Reshaping an antibody Fv against a bacterial helix-turn-helix protein

The starting design was an antibody Fv set against a bacterial protein of the helix-turn-helix family. Structures and binding effects described here were inferred by computation, not observed in experiments. Residues are numbered sequentially along each chain rather than by an antibody convention.

Target: MQVRIKEIMVEKGVSSVSLADTIGVSKVTVSNLINNKTMPSVETLEKIASALDVPMWQLFASPVEVTDKSELTALIQYKENFYKADTIEELENIVAKIKVK

Starting Fv: VH: EVQLQQSGPELEKPGASVKISCKASGYDFIYGFLNWVKQSNGKSLEWIGNIEPYTGKTSYNQKFKGRATLTVDKSSSTAYMQLKSLTSEDSAVYYCARGDLITDVIDYWGQGTTLTVSS VL: DIQMTQSPASLSASVGETVTITCRASKNSEFYVAWYQQKQGKSPQLLVYNANNLAEGVPSRFSGSGSGTQFSLKINSLQPEDFGSYYCQHDVMYPLTFGGGTKLEIK

Here is the predicted structure of the unmutated complex.
Amino acid sequence: MQVRIKEIMVEKGVSSVSLADTIGVSKVTVSNLINNKTMPSVETLEKIASALDVPMWQLFASPVEVTDKSELTALIQYKENFYKADTIEELENIVAKIKVK
Amino acid sequence: EVQLQQSGPELEKPGASVKISCKASGYDFIYGFLNWVKQSNGKSLEWIGNIEPYTGKTSYNQKFKGRATLTVDKSSSTAYMQLKSLTSEDSAVYYCARGDLITDVIDYWGQGTTLTVSS
Amino acid sequence: DIQMTQSPASLSASVGETVTITCRASKNSEFYVAWYQQKQGKSPQLLVYNANNLAEGVPSRFSGSGSGTQFSLKINSLQPEDFGSYYCQHDVMYPLTFGGGTKLEIK
């Protein structure tokens, strides 16, 4: 599985040593993550998403890719219902619908 | 061509504050860290800190934390370093220097700004 | 913090000689070491990054080597324009730190 950490670092203007410092890992660990040499734990992914100020799903899929409706990007199970979102707008609508219920 | 143009020499008294500017050109300002480095006696190099221009996030050498403040103005592609509570030990040449986002390599340096603090 | 211990502090050599400057890191720095040249009255300029990669425009007579805690800058066939000061620097973690410098004087 490949992650978009390097792409998001460039988009957000975050350096490798800065990310390493923020999430409490070595610069070598960051290098392995951005080059897809290791798969991080869920805990590490949460730290990375927080440090890059993006929702965790963006580590796996580009917002542009989702909004182009070229591929299924989200299948959500909440209680007894399934919801499908092919765009960011659709995902936001699903979240809003879930909050009302 | 990447250029970092720093403000001119400063002469200050002990206890004062100074603000040095660094104007970047020849690259997209938000895609590089700006480091600040002190050179004492024309020899010793000390890293003061850096700033991420996009986020404004700063990291400081503990030696300078609380006295140095790094800021940016994205609209003018200019970084600033303010140093307060000056002493004669702050007399030095101060450089801004660009760091690459991915490699962290410092690849371009400003011309330097001489600060003289006379007691 | 990582301390960079650079040696020698000064060095005299003749044009055409080969010199080596060394730098020892107090902690494992992998290959995250850069080398800079500073000519008198000028700002530092990048020579080598990530231990052994030459920066753009740097003559091939310069080379860097090392990993872990031991790093070297070698200058083959010294030219008159090579005299000045040389600094190593690590970018493994904050704070970034520099070696004490080596002043290279031409005999």
């Amino acid at each position: 599985m490949q992650v978009r950490i390097k792409e998001i670092m460039v988009e957000k203007g975050v350096s490798s040593v800065s990310l390493a410092d923020t999430i409490g890992v070595s610069k070598v660990t960051v290098s392995n993550l951005i080059n897809n040499k290791t798969m991080p734990s869920v805990e590490t992914l949460e730290k990375i998403a927080s440090a890059l100020d993006v929702p965790m799903w963006q580590l796996f899929a580009s917002p542009v890719e989702v909004t182009d409706k070229s591929e299924l990007t989200a299948l959500i199970q909440y209680k007894e219902n399934f919801y499908k979102a092919d765009t960011i707008e659709e995902l936001e609508n699903i979240v809003a619908k879930i909050k009302v219920k | 061509e990447v250029q970092l143009q720093q403000s001119g020499p400063e002469l200050e008294k002990p206890g004062a504050s100074v603000k040095i500017s660094c104007k970047a050109s020849g690259y997209d300002f938000i895609y590089g860290f700006l480091n600040w480095v002190k050179q004492s006696n024309g020899k010793s190099l000390e890293w003061i800190g850096n700033i991420e221009p996009y986020t404004g996030k700063t990291s400081y050498n503990q030696k300078f934390k609380g006295r140095a403040t790094l800021t940016v103005d994205k609209s003018s592609s200019t970084a600033y370093m303010q140093l307060k509570s000056l002493t004669s030990e702050d007399s030095a040449v101060y450089y801004c220097a660009r760091g690459d986002l991915i490699t962290d390599v410092i690849d371009y340096w400003g011309q330097g700004t001489t600060l003289t603090v006379s007691s | 913090d990582i301390q960079m211990t650079q040696s020698p502090a000064s060095l005299s050599a003749s044009v055409g000689e080969t010199v080596t400057i060394t730098c020892r890191a107090s902690k494992n720095s992998e290959f995250y070491v850069a080398w800079y040249q500073q000519k008198q009255g000028k700002s530092p300029q990048l020579l080598v990054y990530n231990a052994n990669n030459l920066a753009e425009g740097v003559p091939s007579r310069f080379s860097g080597s090392g990993s872990g805690t031991q790093f070297s800058l070698k200058i083959n066939s010294l030219q008159p324009e090579d005299f000045g000061s040389y600094y190593c620097q690590h970018d493994v973690m904050y704070p970034l730190t520099f070696g004490g410098g080596t002043k290279l004087e031409i005999k």

The heavy chain lay across the target's G13–S15 loop and the helices flanking it, with L101 through D104 of CDR-H3 at the center. The light chain reached target V17, S18, D21, K27 and V28. Target K27 formed salt bridges with both heavy-chain D104 and light-chain D91. This design served as the initial baseline.

The first mutant changed heavy-chain I to L at position 102 and D to F at 104, and light-chain Y to S at 32. I102 had packed against target K6 and V10, D104 had bonded to S15, V17 and K27, and Y32 had rested on K27. The mutant ranked lower. Its pose could not be modelled reliably, perhaps because phenylalanine cannot replace the polar bonds of aspartate.

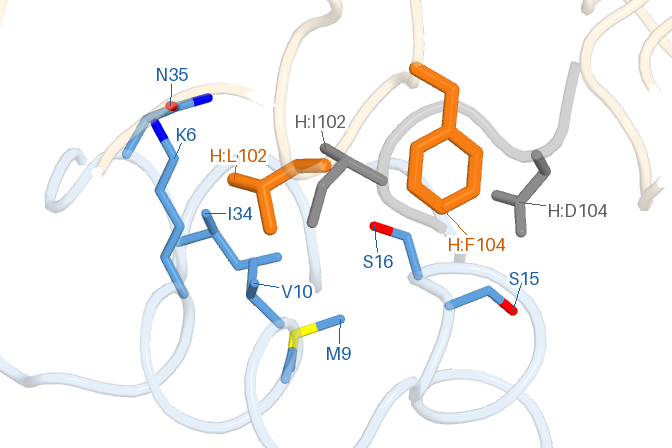
Heavy-chain I to L at 102 and D to F at 104 near target K6, V10, S15 and S16, with old side chains gray, new ones orange and target residues blue. Here and below, any dashes link polar atoms that lie close in one sampled model; a bond that most other predictions lack is treated as absent in the text.

Next came heavy-chain I to M at position 30 and Y to F at 31, where the old residues only grazed target G13 and V10, respectively. The pair was predicted to be harmless but no improvement, so the baseline stayed. F31 packed on V10, while M30 remained peripheral.

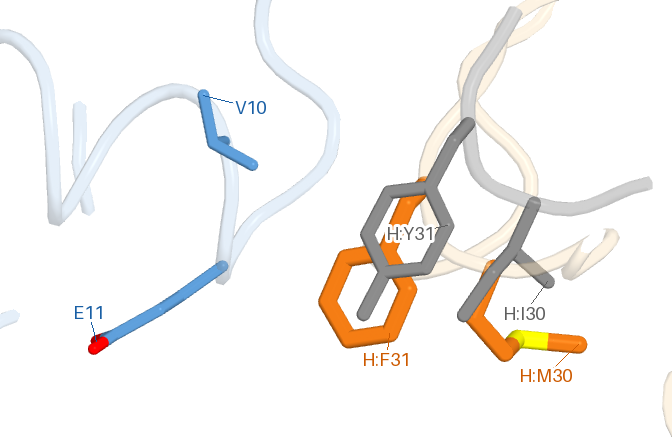
Heavy-chain I to M at 30 and Y to F at 31 beside target V10 and E11.

Another mutant combined heavy-chain I to P at position 30, at the fringe near target G13, with light-chain Y to F at 32, over K27. It was predicted to bind more tightly and became the baseline. P30 made no lasting contact, whereas F32 covered both K27 and V28. A ring without a hydroxyl may suit that hydrocarbon surface, although neither substitution was tried alone.

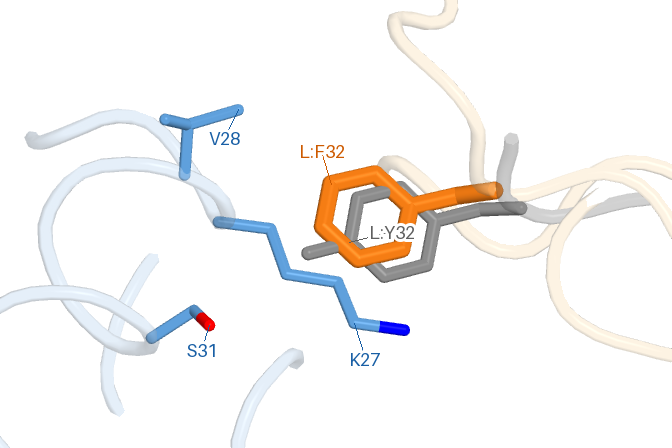
Light-chain Y to F at 32 with target K27, V28 and S31.

Three heavy-chain substitutions followed: E to N at position 52, L to T at 101 and D to Y at 104. E52 had hydrogen-bonded to target S18, L101 had packed on G13 and S15, and D104 had held S15, V17 and K27. The mutant was expected to be a far weaker binder. No dependable pose emerged, plausibly because several central contacts were disturbed together.

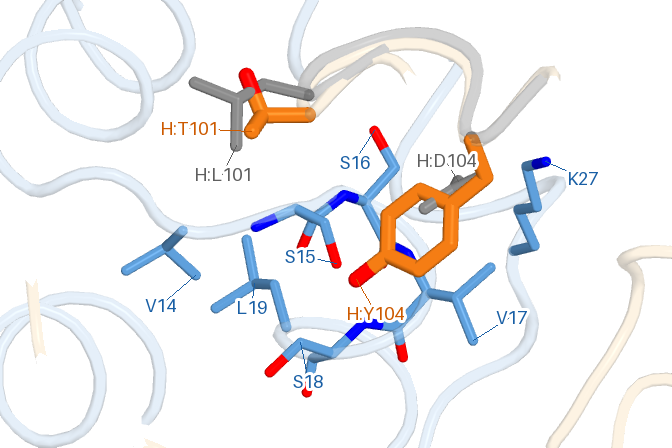
Heavy-chain D to Y at 104 and L to T at 101, overlaid on the baseline pose near target S15, V17 and K27.

Heavy-chain E to D at position 52 and T to S at 55 were then joined with light-chain E to L at 30. The old residues had, in turn, bonded to target S18, brushed K12 and G13, and packed on V28. This set was predicted to be very harmful, and the placement of the Fv became uncertain. Aspartate keeps glutamate's charge but may have been too short to reach S18; the other changes could also have contributed.

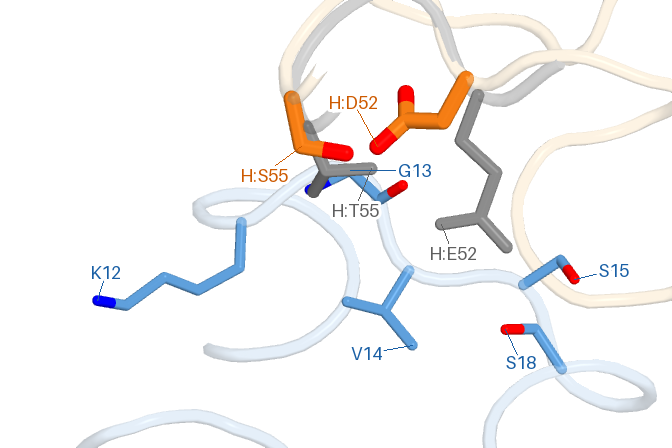
Heavy-chain E to D at 52 and T to S at 55, overlaid on the baseline pose near target K12, G13 and S18.

The next mutant carried heavy-chain Y to W at position 31, L to F at 101 and D to N at 104, altering contacts with target V10, the G13–S15 loop and K27. It ranked far lower and had no trustworthy pose. Asparagine resembles aspartate in shape but cannot form a salt bridge, and the larger rings may have added crowding.

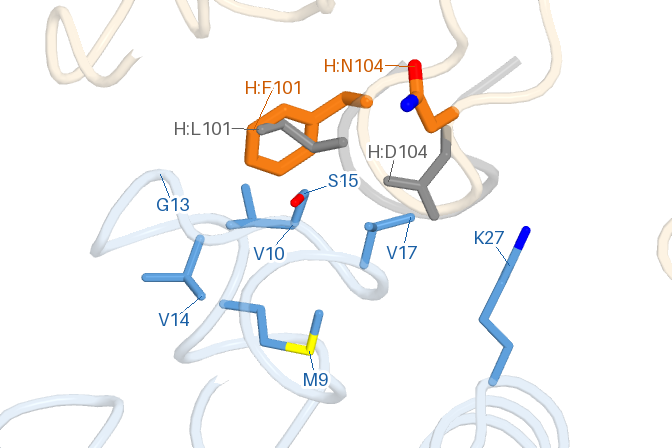
Heavy-chain L to F at 101 and D to N at 104 near target G13, S15, V17 and K27.

Heavy-chain I to L at position 102 and D to P at 104 were tried with light-chain F to R at 32. I102 had touched target K6 and V10, while D104 and F32 both lay against K27. The mutant was predicted to destabilize the complex severely, and its pose was unresolved. Removing an acid and adding arginine probably made the surroundings of K27 unwelcoming to a positive charge.

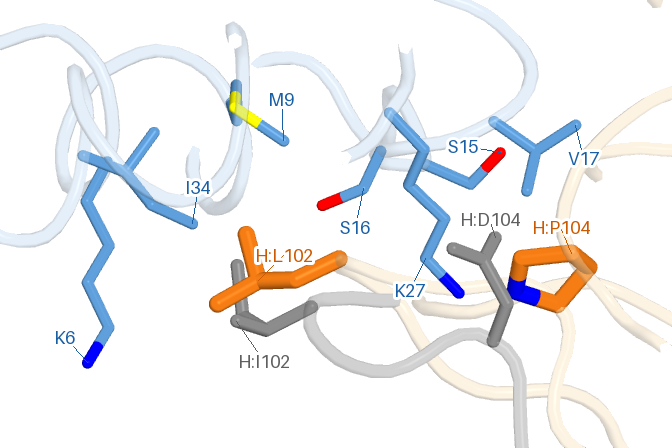
Heavy-chain I to L at 102 and D to P at 104, overlaid on the baseline pose near target K6, S15, V17 and K27.

Light-chain L to F at position 96 was made alone, at a CDR-L3 residue that had no consistent contact with the target. It was predicted to be helpful and was carried forward. F96 packed on target V17, suggesting that the larger hydrophobic side chain spanned a gap that leucine left open.

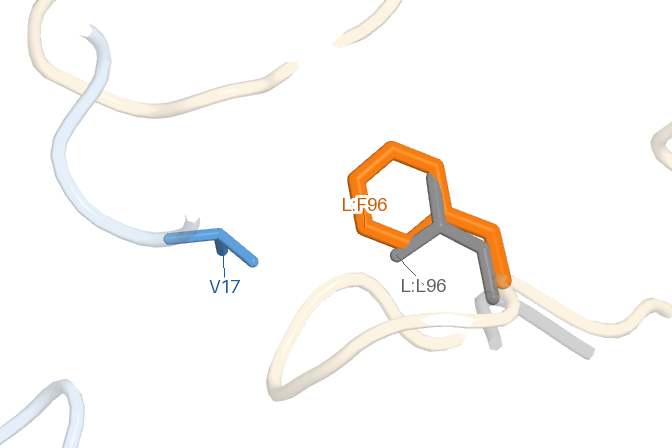
Light-chain L to F at 96 with target V17.

Onto this baseline went heavy-chain Y to K at position 31, with light-chain E to D at 30 and F to R at 31. The first two old residues had packed on target V10 and V28, respectively, and the third had no regular partner. The mutant was expected to be a stronger binder and became the baseline. Both packing contacts survived, and light-chain R31 hydrogen-bonded to target S31. That bond may have helped, though its contribution was not isolated.

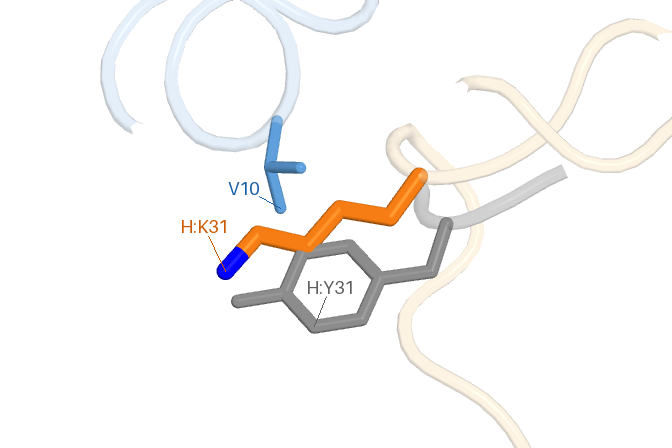
Heavy-chain Y to K at 31 with target V10.

Heavy-chain Y to A at position 54 removed a ring that by then only skimmed target K12. The mutant ranked higher and was kept. A54 lightly touched K12 and G13, heavy-chain E52 gained a hydrogen bond to the backbone of target S15, and heavy-chain F33 lost its packing on V14 and S18. The smaller residue may have let CDR-H2 settle more favorably against the loop.

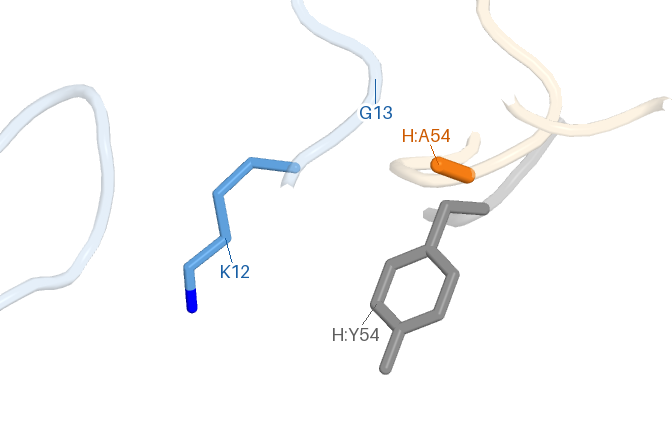
Heavy-chain Y to A at 54 with target K12 and G13.

The following mutant changed heavy-chain F to L at position 33, L to A at 101 and I to L at 102. These residues had packed on target S15, the G13–S15 loop, and K6 and V10, respectively. It was predicted to bind more weakly. L33 retained its contact and L102 traded V10 for M9, but A101 scarcely reached the loop and lost the backbone bond to S16. Heavy-chain K57 also released target S18 and T22. Poorer coverage of the loop probably outweighed a few new contacts elsewhere.

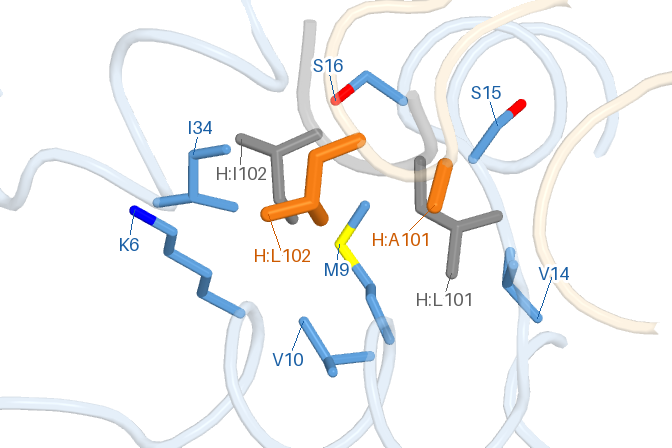
Heavy-chain I to L at 102 and L to A at 101 near target M9, V10, S15 and S16.

Heavy-chain E to H at position 52 was tested singly, replacing hydrogen bonds to target S18 and the S15 backbone. It was predicted to be strongly harmful. H52 bonded instead to the backbone of G13, while heavy-chain K31, K57 and L101 lost contacts with target V10, S18 and G13, respectively. The ring apparently fitted poorly among its existing neighbors.

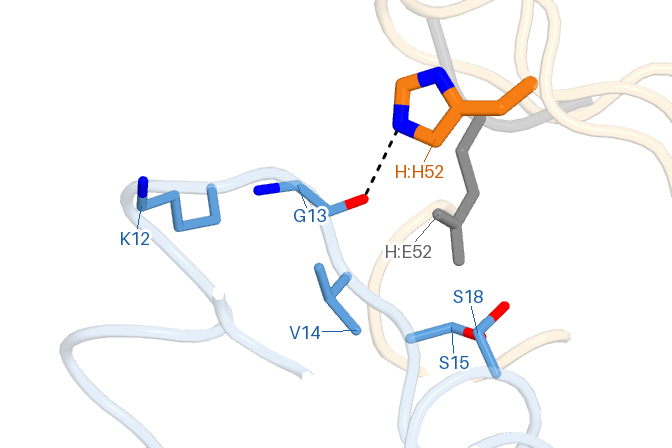
Heavy-chain E to H at 52 with target G13, S15 and S18.

Heavy-chain L to M at position 101 and T to N at 103 were combined with light-chain F to G at 32 and D to S at 91. L101 had covered the target loop, and the other residues had all engaged K27. This mutant ranked far lower. M101 and N103 preserved the old contacts, but G32 no longer covered K27 or V28, and S91 kept a backbone bond without the salt bridge. Heavy-chain E52 also lost its bond to S15. Weakened support for K27 was the likeliest cause.

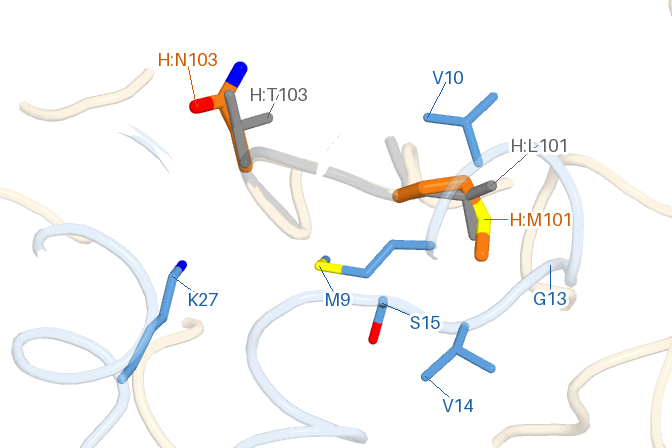
Heavy-chain L to M at 101 and T to N at 103 near target G13, S15 and K27.

Another mutant paired heavy-chain F to T at position 33 and E to H at 52 with light-chain V to D at 92 and M to R at 93. F33 had packed on target S15, E52 had bonded to S15 and S18, and the light-chain pair had only grazed V17, with V92 also near K27. The combination was predicted to stabilize the complex and became the baseline. H52 now packed on V14 and S15 and hydrogen-bonded to both the side chain and backbone of S15, while T33, D92 and R93 touched the target only lightly. Since histidine alone had fared badly, its benefit depended on context, possibly on room freed by the smaller T33.

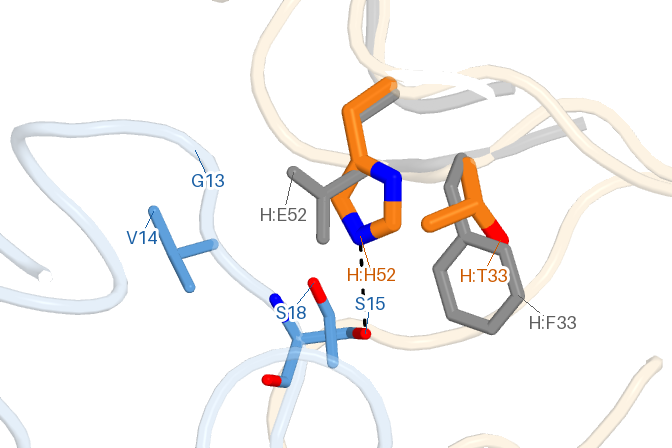
Heavy-chain E to H at 52 and F to T at 33 near target V14, S15 and S18.

Heavy-chain K to L at position 31 was then tried with light-chain F to Y at 32 and R to Y at 93. The old residues had contacted target V10, K27 and V28, and, faintly, V17. The mutant was expected to be a weaker binder and was set aside. The new residues touched the same partners, so the contacts did not explain the decline.

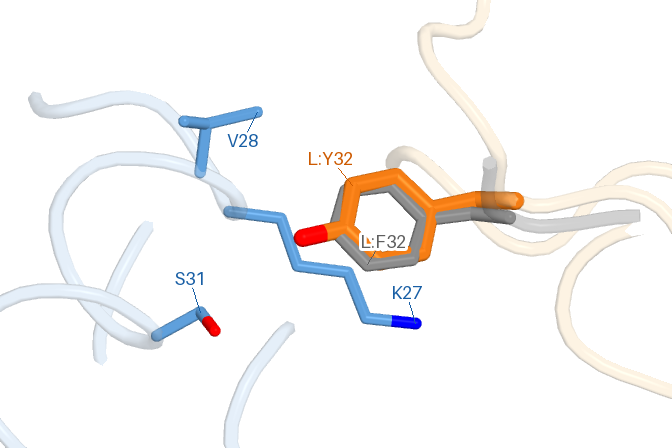
Light-chain F to Y at 32 with target K27, V28 and S31.

The best design was therefore the mutant that introduced heavy-chain T33 and H52 with light-chain D92 and R93. It also retained heavy-chain P30, K31 and A54 and light-chain D30, R31, F32 and F96. It ranked far above the start, with a confidently modelled interface.

Final Fv: VH: EVQLQQSGPELEKPGASVKISCKASGYDFPKGTLNWVKQSNGKSLEWIGNIHPATGKTSYNQKFKGRATLTVDKSSSTAYMQLKSLTSEDSAVYYCARGDLITDVIDYWGQGTTLTVSS VL: DIQMTQSPASLSASVGETVTITCRASKNSDRFVAWYQQKQGKSPQLLVYNANNLAEGVPSRFSGSGSGTQFSLKINSLQPEDFGSYYCQHDDRYPFTFGGGTKLEIK

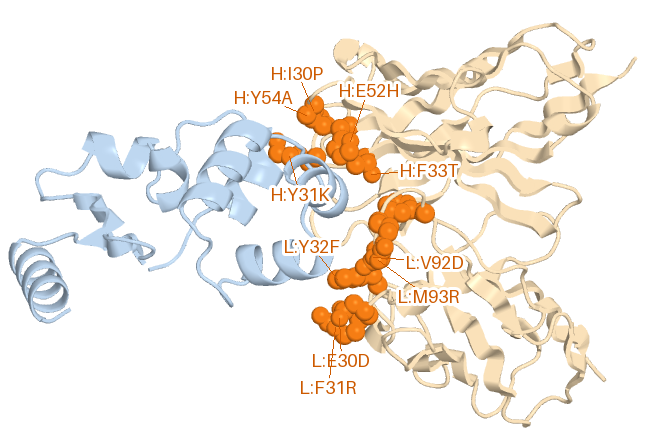
The final complex, with the target pale blue, the Fv pale orange and side chains differing from the start shown as orange spheres.

The predictions favor a binder that surrounds target K27 with acids at heavy-chain 104 and light-chain 91 and an aromatic ring, preferably phenylalanine, at light-chain 32. They favor sizable aliphatic residues at heavy-chain 101 and 102, covering the target loop and V10 while their backbones bond to S16. Phenylalanine at light-chain 96 suits target V17, and a small residue suits heavy-chain 54. Heavy-chain 52 appears to need a polar side chain that reaches S15 or S18, with histidine favored only alongside its accompanying substitutions. They argue against removing the acids around K27 or the ring above it, and against shrinking heavy-chain L101, although those changes were only ever tested in combination with others.